The binder covers a largely helical surface of a mycobacterial DUF732 domain-containing protein, where methionines and other nonpolar side chains lie among acidic ones. The binder is a nanobody of 115 residues. Every structure and every effect on binding described here comes from computational prediction, not from the laboratory.

Target sequence: MALLKTLTVCAALTTAAGALSAPAAADDALFVDMLDMVGISVGDSATAVAVGRGVCASLDSGQQLPAVVEQLSATHGITVEDASMVAGFSVAEYCDHHEGALKPG

Starting nanobody: QVQLVESGGALVQPGGSLRLSCAASGFTSGPFAVRWYRQAPGKEREWVAGMVTKNGKTSYEDSVKGRFTISRDDARNTVYLQMNSLKPEDTAVYYCNVIGYGSYWGQGTQVTVSS

This is the structural model for those sequences.
Amino acid sequence: MALLKTLTVCAALTTAAGALSAPAAADDALFVDMLDMVGISVGDSATAVAVGRGVCASLDSGQQLPAVVEQLSATHGITVEDASMVAGFSVAEYCDHHEGALKPG
Amino acid sequence: QVQLVESGGALVQPGGSLRLSCAASGFTSGPFAVRWYRQAPGKEREWVAGMVTKNGKTSYEDSVKGRFTISRDDARNTVYLQMNSLKPEDTAVYYCNVIGYGSYWGQGTQVTVSS
Repeated sequence: MALLKTLTVCAALTTAAGALSAPAAADDALFVDMLDMVGISVGDSATAVAVGRGVCASLDSGQQLPAVVEQLSATHGITVEDASMVAGFSVAEYCDHHEGALKPG
Repeated sequence: QVQLVESGGALVQPGGSLRLSCAASGFTSGPFAVRWYRQAPGKEREWVAGMVTKNGKTSYEDSVKGRFTISRDDARNTVYLQMNSLKPEDTAVYYCNVIGYGSYWGQGTQVTVSS
């Protein structure tokens, strides 16, 4: 058995621990701002947040990311390229445990 | 596979300048956006600046507008944060954040602005 990799909470190295504590909380306003910056509209702010969380729900249910992207494209009348960005921002903001939902290369 | 290597943090005098770098590799598709965050002692991590890759549009937190500039070099897969007119309140660990399918973080680089 590989020996326990002790989680050493070393107070003297809290700056390194800061890197391990990357942002945990979702930021709805930043998510909406990112969509605005790319010029993608999926509705008002509340609708956009629901779309982003819906991407995560689909992935949680076992849908593959390419299928989720195609559904976004069809539902919102946006290109597959734009839908990929919506999916990427959604995963990043709301369910980063699906990091690399497309199989790694 | 995704790797982010941050550099450029240093101790500088108030009014000085620094350029932070974040070299990114290992993406199979994207990235869609790059962002800089910072965390000062005893404070929550805060967003500082962002750039979307589709069109290069940038956005900045109010306290850094006009002083900080995010830019990129696509040939080197590197993002920069040029920080001018630095103030003691800019003292923090600065983190690169890259958005692909998911969120990726560097380990941070320390910026200290002190006399």

Numbering runs sequentially along each chain, not by an antibody scheme. Substitutions are always in the binder, and each mutant is built from, and compared with, the current lead. At the outset, the binder's CDR1 loop lies against target Met85 and Phe89, CDR2 against target Met37 and Val38, and CDR3 against target Ala92 and its surroundings.

The first mutant, Lys54Arg + Ile99Val, is probably a better binder. In CDR2, arginine keeps lysine's salt bridge to target Asp82 and hydrogen bond to the Val38 backbone, though it loses some packing. In CDR3, the smaller valine retains target Phe89 and Ala92 and adds Gly88, perhaps sitting closer to the helix. Either could be responsible, and both enter the current lead.

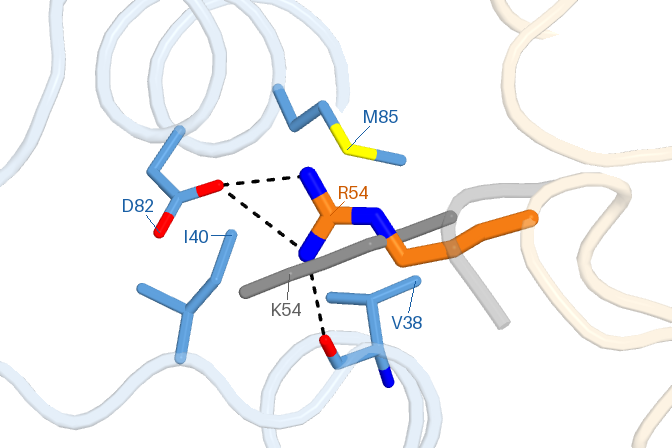
Lys54Arg beside target Val38, Asp82 and Met85, with the old side chain gray, the new one orange and target residues blue. The close-ups each come from a single predicted structure, whose polar contacts are dashed; some don't hold up in repeat predictions, and the text doesn't count them.

Ser29Phe + Ser103Leu is predicted to weaken binding greatly. CDR1 position 29 has no steady target contact before or after. In CDR3, leucine extends serine's contact with target Ala92 to Glu99 and Leu102, but the binder shifts and its Val99 loses Ala92. More contacts at one position need not mean a better complex.

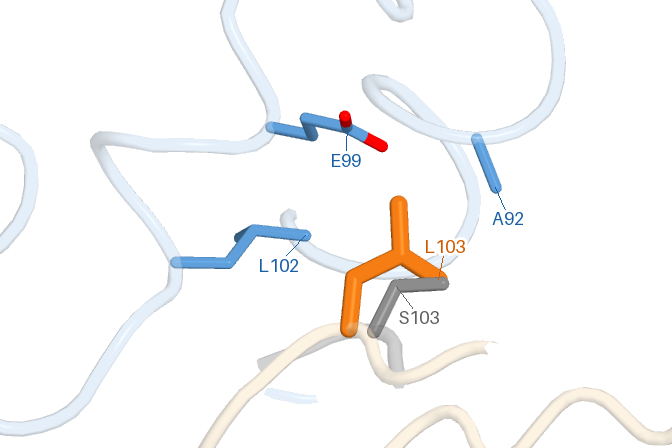
Ser103Leu with target Ala92, Glu99 and Leu102.

The binder is next modified through Ala33Asn + Ser59Asn, and its predicted affinity falls sharply. In the lead, CDR1 Ala33 rests on target Phe89, while CDR2 Ser59 hydrogen-bonds to target Asp33 and touches Met37. The mutant cannot be placed reliably, so its contacts are unknown. Asparagine may be too large or polar beside the aromatic ring.

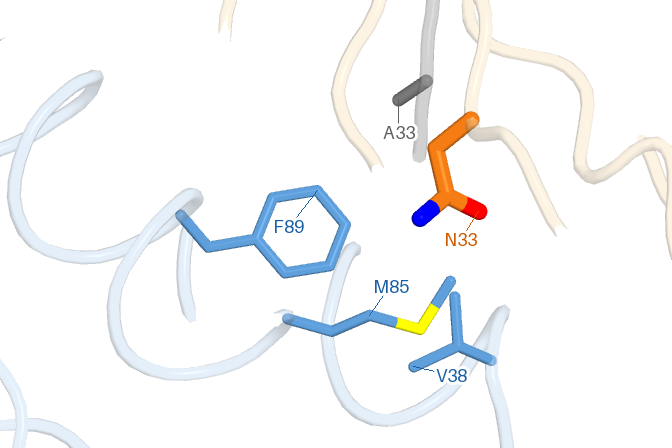
Ala33Asn with target Val38, Met85 and Phe89.

With Val52His + Tyr101Glu, affinity will probably decrease a great deal. CDR2 Val52 had nestled against target Met37 and Val38, and CDR3 Tyr101 against target Ser84 and Pro104. No dependable binding arrangement emerges, plausibly because both substitutions bring polar groups to packing sites.

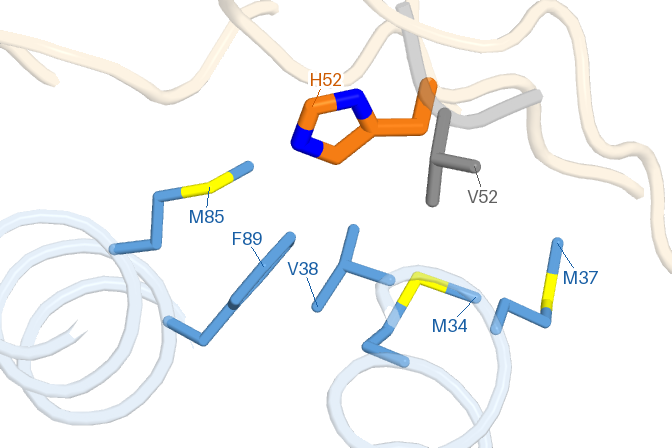
Val52His near target Met37 and Val38, overlaid on the earlier pose.

Arg35Ile + Thr58Ile is probably a much worse binder. It removes the salt bridge between CDR1 Arg35 and target Glu93, while CDR2 Thr58 had only grazed target Met37. The mutant's placement is uncertain, but losing arginine looks the likelier cause.

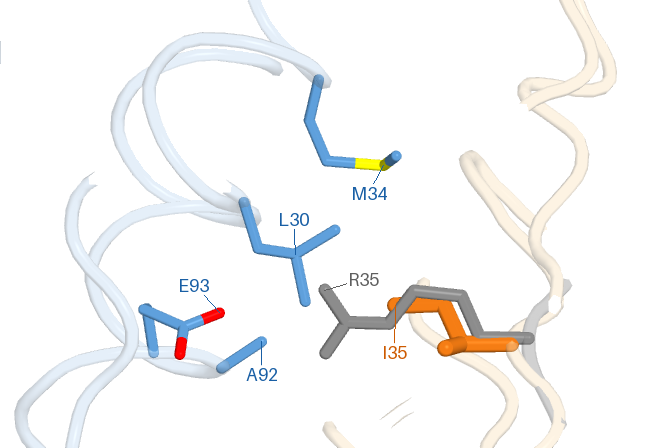
Arg35Ile near target Met34 and Glu93, overlaid on the earlier pose.

Phe32Gln + Tyr101Ile is expected to weaken binding. The CDR1 phenylalanine covered target Ser84, Met85, Gly88 and Phe89, whereas glutamine reaches only Met85. Isoleucine gives up tyrosine's contacts and merely brushes target Leu65. The loss of broad aromatic surfaces probably explains the decline.

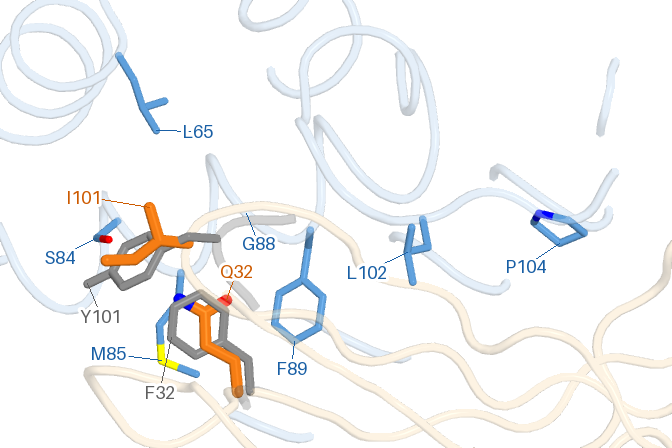
Phe32Gln + Tyr101Ile with target Leu65, Ser84, Met85 and Phe89.

Through Arg54Leu + Ser103Lys, predicted affinity drops steeply. Leucine cannot reproduce arginine's salt bridge to target Asp82 or donate a side-chain hydrogen bond to Val38, and lysine brings a charge beside target Ala92. With no trustworthy model of the complex, either remains a suspect.

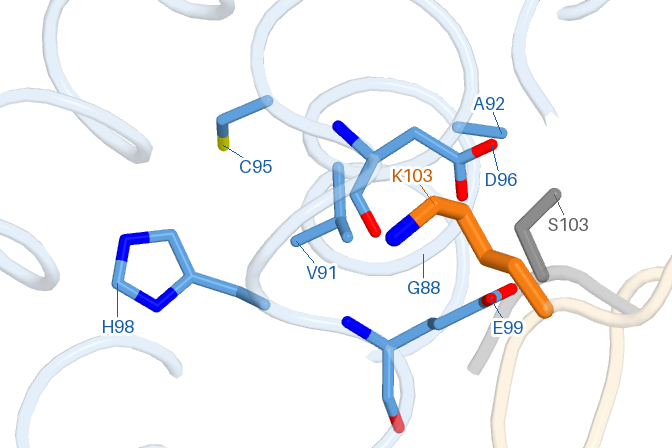
Ser103Lys near target Val91, Ala92 and Asp96, overlaid on the earlier pose.

In the event of Thr53Ile + Ser103Leu, affinity will probably increase. CDR2 position 53 makes no steady target contact in either form. Where serine touched only target Ala92, leucine now spans Val91, Ala92, Asp96, Glu99 and Leu102; even acidic residues offer carbon atoms to pack against. This plausibly supplies the gain, although an indirect effect of Ile53 is possible, and it casts suspicion on Ser29Phe in the earlier pairing. Both substitutions join the current lead.

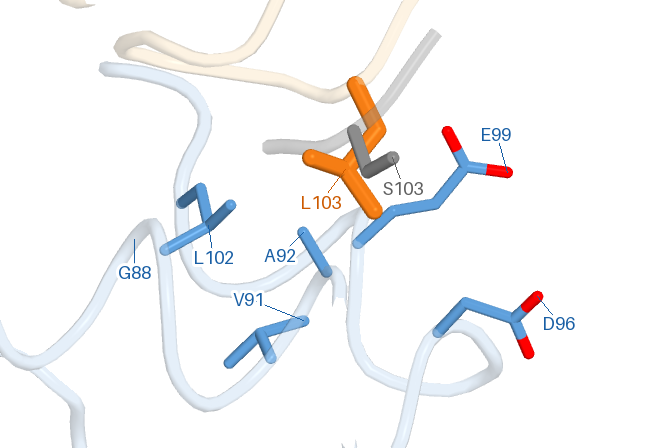
Ser103Leu with target Val91, Ala92, Asp96, Glu99 and Leu102.

Ser29Phe + Val34Met is likely a far poorer binder. Neither CDR1 position steadily touches the target before or after, although binder Arg54 loses the packing it has in the lead against target Met85. The contacts hardly explain so large a loss; the bulkier residues may reshape the loop.

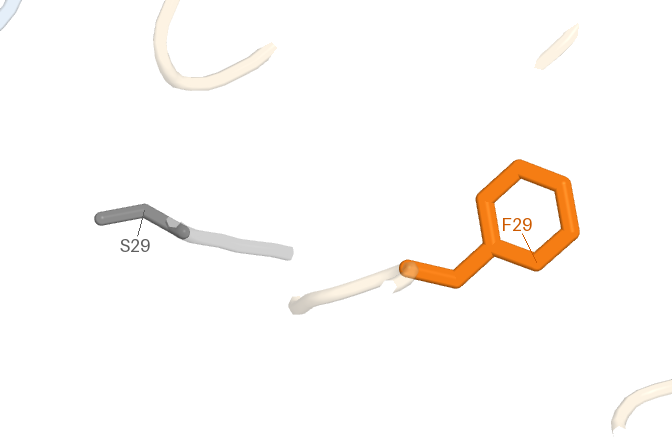
Ser29Phe, with no target residue close enough to be drawn.

Val52Tyr + Tyr104Leu weakens predicted binding severely. Valine's place against target Met37 and Val38 goes to a large ring, and CDR3 loses the tyrosine that lay on target Lys103. The complex cannot be modelled with confidence. Since histidine also featured in a poor mutant, position 52 may lack room for rings.

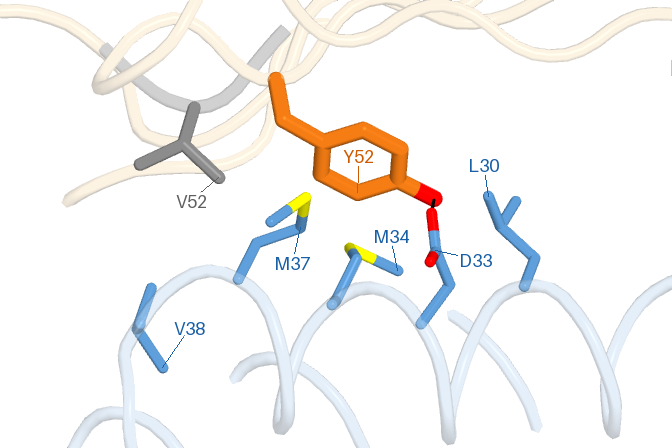
Val52Tyr with target Met34, Met37 and Val38.

When the binder is modified by Arg54His + Val99Leu, its computed affinity falls a long way. Histidine is shorter than arginine and mostly uncharged, a poor partner for target Asp82. Leucine may crowd the spot valine fills against target Gly88, Phe89 and Ala92. No reliable placement is available to test either idea.

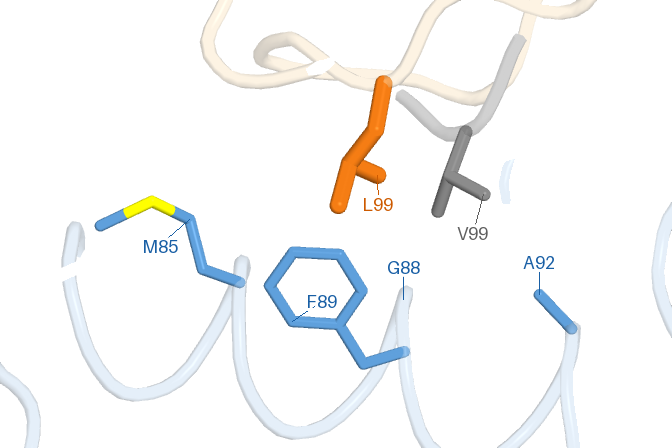
Val99Leu with target Gly88, Phe89 and Ala92.

Given Gly100Arg + Leu103Arg, affinity will probably decrease markedly. CDR3 position 100 only skims the target either way. Arg103 gains a salt bridge to target Asp96 and a hydrogen bond to the Ala92 backbone, but of leucine's packing only Ala92 survives. The binder shifts, and its Ser59 loses the bond to target Asp33. The new polar contacts apparently cannot repay these losses.

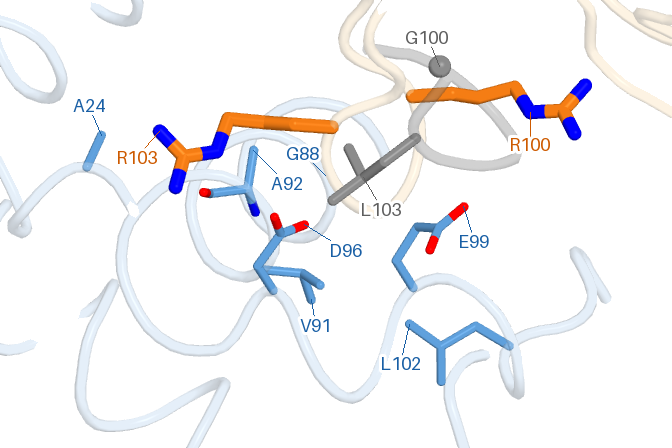
Gly100Arg + Leu103Arg with target Gly88, Ala92 and Asp96.

Phe32Met + Val99Glu is probably a much weaker binder. Flexible methionine replaces the ring lying on target Ser84 and Met85, and glutamate replaces the valine against target Phe89. The binding arrangement becomes uncertain. Burying a carboxylate on that nonpolar patch would be expected to cost dearly.

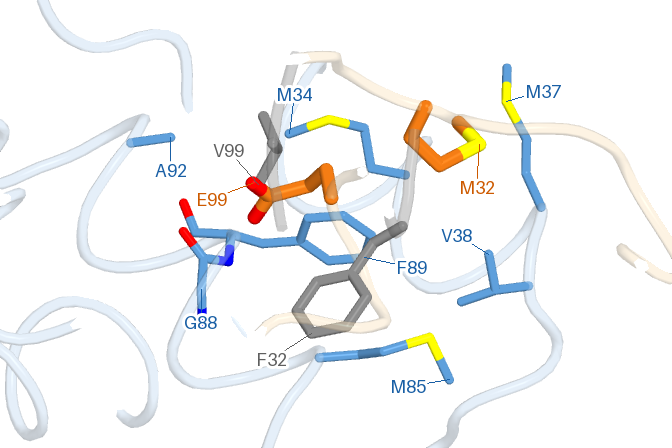
Phe32Met + Val99Glu with target Met85, Gly88, Phe89 and Ala92.

Asn55Glu + Leu103Ala is predicted to weaken binding. CDR2 Asn55 hydrogen-bonded to the backbone of target Met37, whereas glutamate simply leans on Val38. Alanine keeps only target Ala92 from leucine's patch. The binder shifts, and new bonds from its Arg54 to target Glu81 and its Trp105 to target Asp96 seem insufficient compensation.

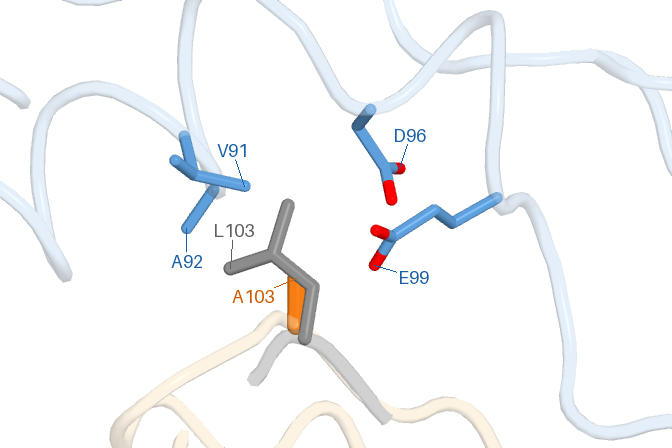
Leu103Ala with target Val91, Ala92, Asp96 and Glu99.

Through Gly102Asp + Leu103Phe, modelled affinity falls substantially. CDR3 Gly102 lightly touched target Glu99, Leu102 and Lys103; aspartate has no steady contact. Phenylalanine, despite its size, reaches only target Ala92, the binder shifts, and its Tyr104 leaves target Lys103. The ring may fit poorly, or the loop may need glycine's flexibility.

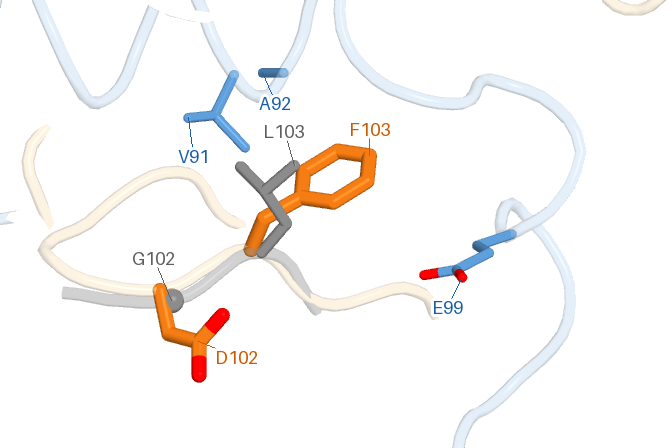
Gly102Asp + Leu103Phe with target Val91, Ala92 and Glu99.

With Ala33Val + Val99Met, affinity will probably decrease sharply. Both original residues touch target Phe89, and both replacements are larger. No convincing complex is obtained, which suggests limited room around that ring even for nonpolar side chains.

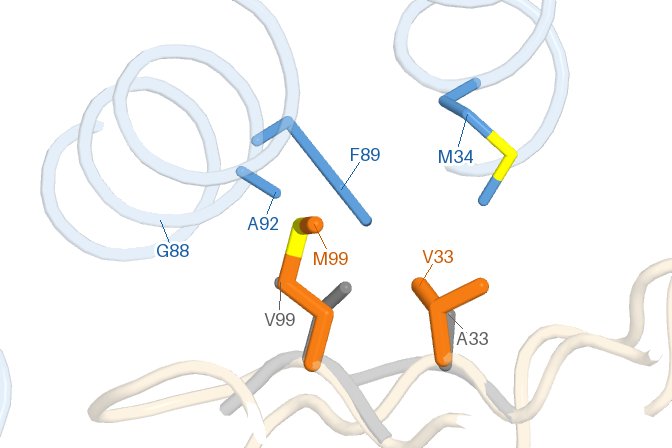
Ala33Val + Val99Met near target Phe89 and Ala92, overlaid on the earlier pose.

Tyr101Val + Tyr104His is probably a far worse binder. Tyr101 only grazes the target in this lead, as does valine, and histidine keeps the contact with target Lys103. Binder Arg54 loses target Met85, but these small differences leave the size of the loss unexplained.

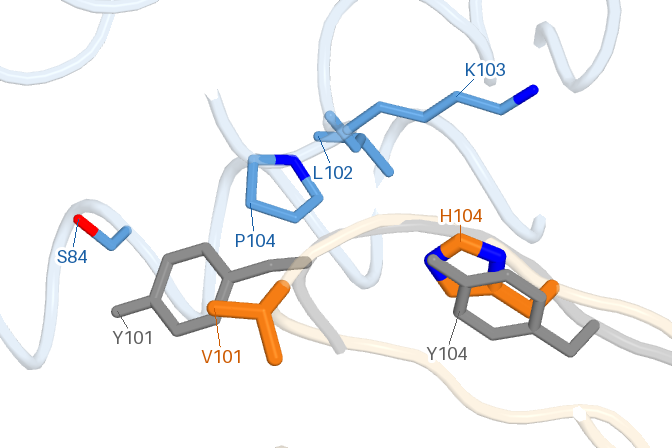
Tyr101Val + Tyr104His with target Leu102, Lys103 and Pro104.

Lys57Leu + Tyr101Trp is expected to weaken binding greatly. CDR2 position 57 touches target Met37 either way. Tryptophan settles against target Leu65 and Ser84, but binder Leu103 loses target Leu102, and binder Tyr104 loses target Lys103. The larger ring may gain its contacts at its neighbours' expense.

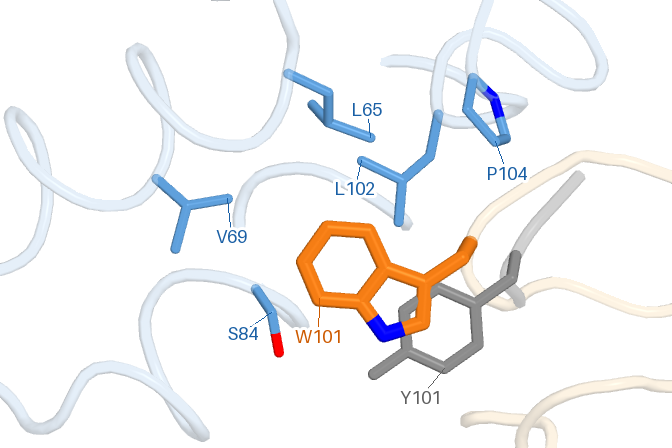
Tyr101Trp with target Leu65, Ser84 and Leu102.

Modified through Arg35Val + Tyr101Trp, the binder shows a steep fall in predicted affinity. In this lead Arg35 lies against target Met34, without the earlier salt bridge, and short valine may not reach that far. The mutant has no dependable placement, and tryptophan could equally be responsible.

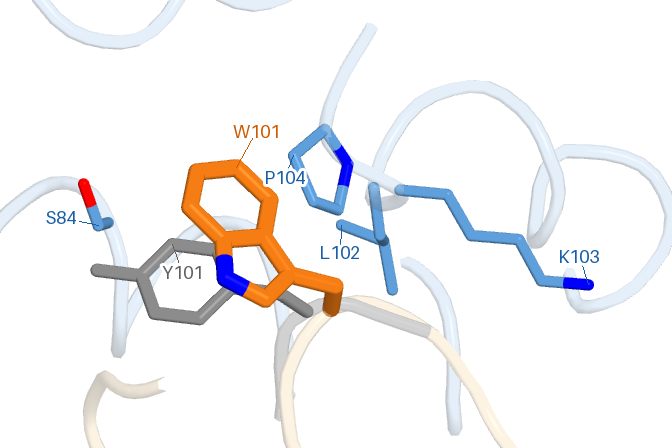
Tyr101Trp near target Ser84, Leu102 and Pro104, overlaid on the earlier pose.

The best design overall carries Thr53Ile + Lys54Arg + Ile99Val + Ser103Leu. It is predicted to bind far better than the starting nanobody, and its interface is modelled with confidence.

Final sequence: QVQLVESGGALVQPGGSLRLSCAASGFTSGPFAVRWYRQAPGKEREWVAGMVIRNGKTSYEDSVKGRFTISRDDARNTVYLQMNSLKPEDTAVYYCNVVGYGLYWGQGTQVTVSS

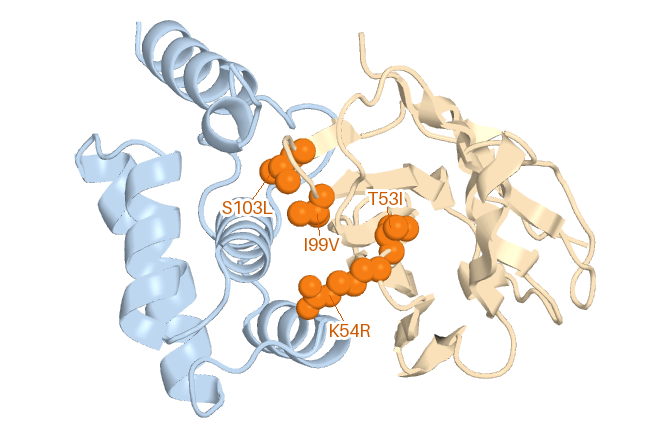
The final complex, with the target pale blue, the binder pale orange and side chains that differ from the start as orange spheres.

Because substitutions come in pairs, preferences at single positions remain inferences. The predictions favor closely fitted nonpolar side chains along the target's helices: valine at binder position 99 against Gly88, Phe89 and Ala92, leucine at 103 across the patch from Val91 to Leu102, alanine at 33 against Phe89, valine at 52 against Met37 and Val38, and phenylalanine at 32 over Ser84 and Met85. Around this packing, they favor binder Arg54 reaching target Asp82 and the Val38 backbone, Asn55 bonding to the target's Met37 backbone, Ser59 bonding to target Asp33, and a long arginine at 35 beside target Met34.

They disfavor extra bulk at binder positions 33, 52 and 99, charge at 99 or 103, and replacement of the CDR3 tyrosines or glycines. Even a residue away from the interface calls for care, since both mutants carrying Ser29Phe are predicted to bind much worse.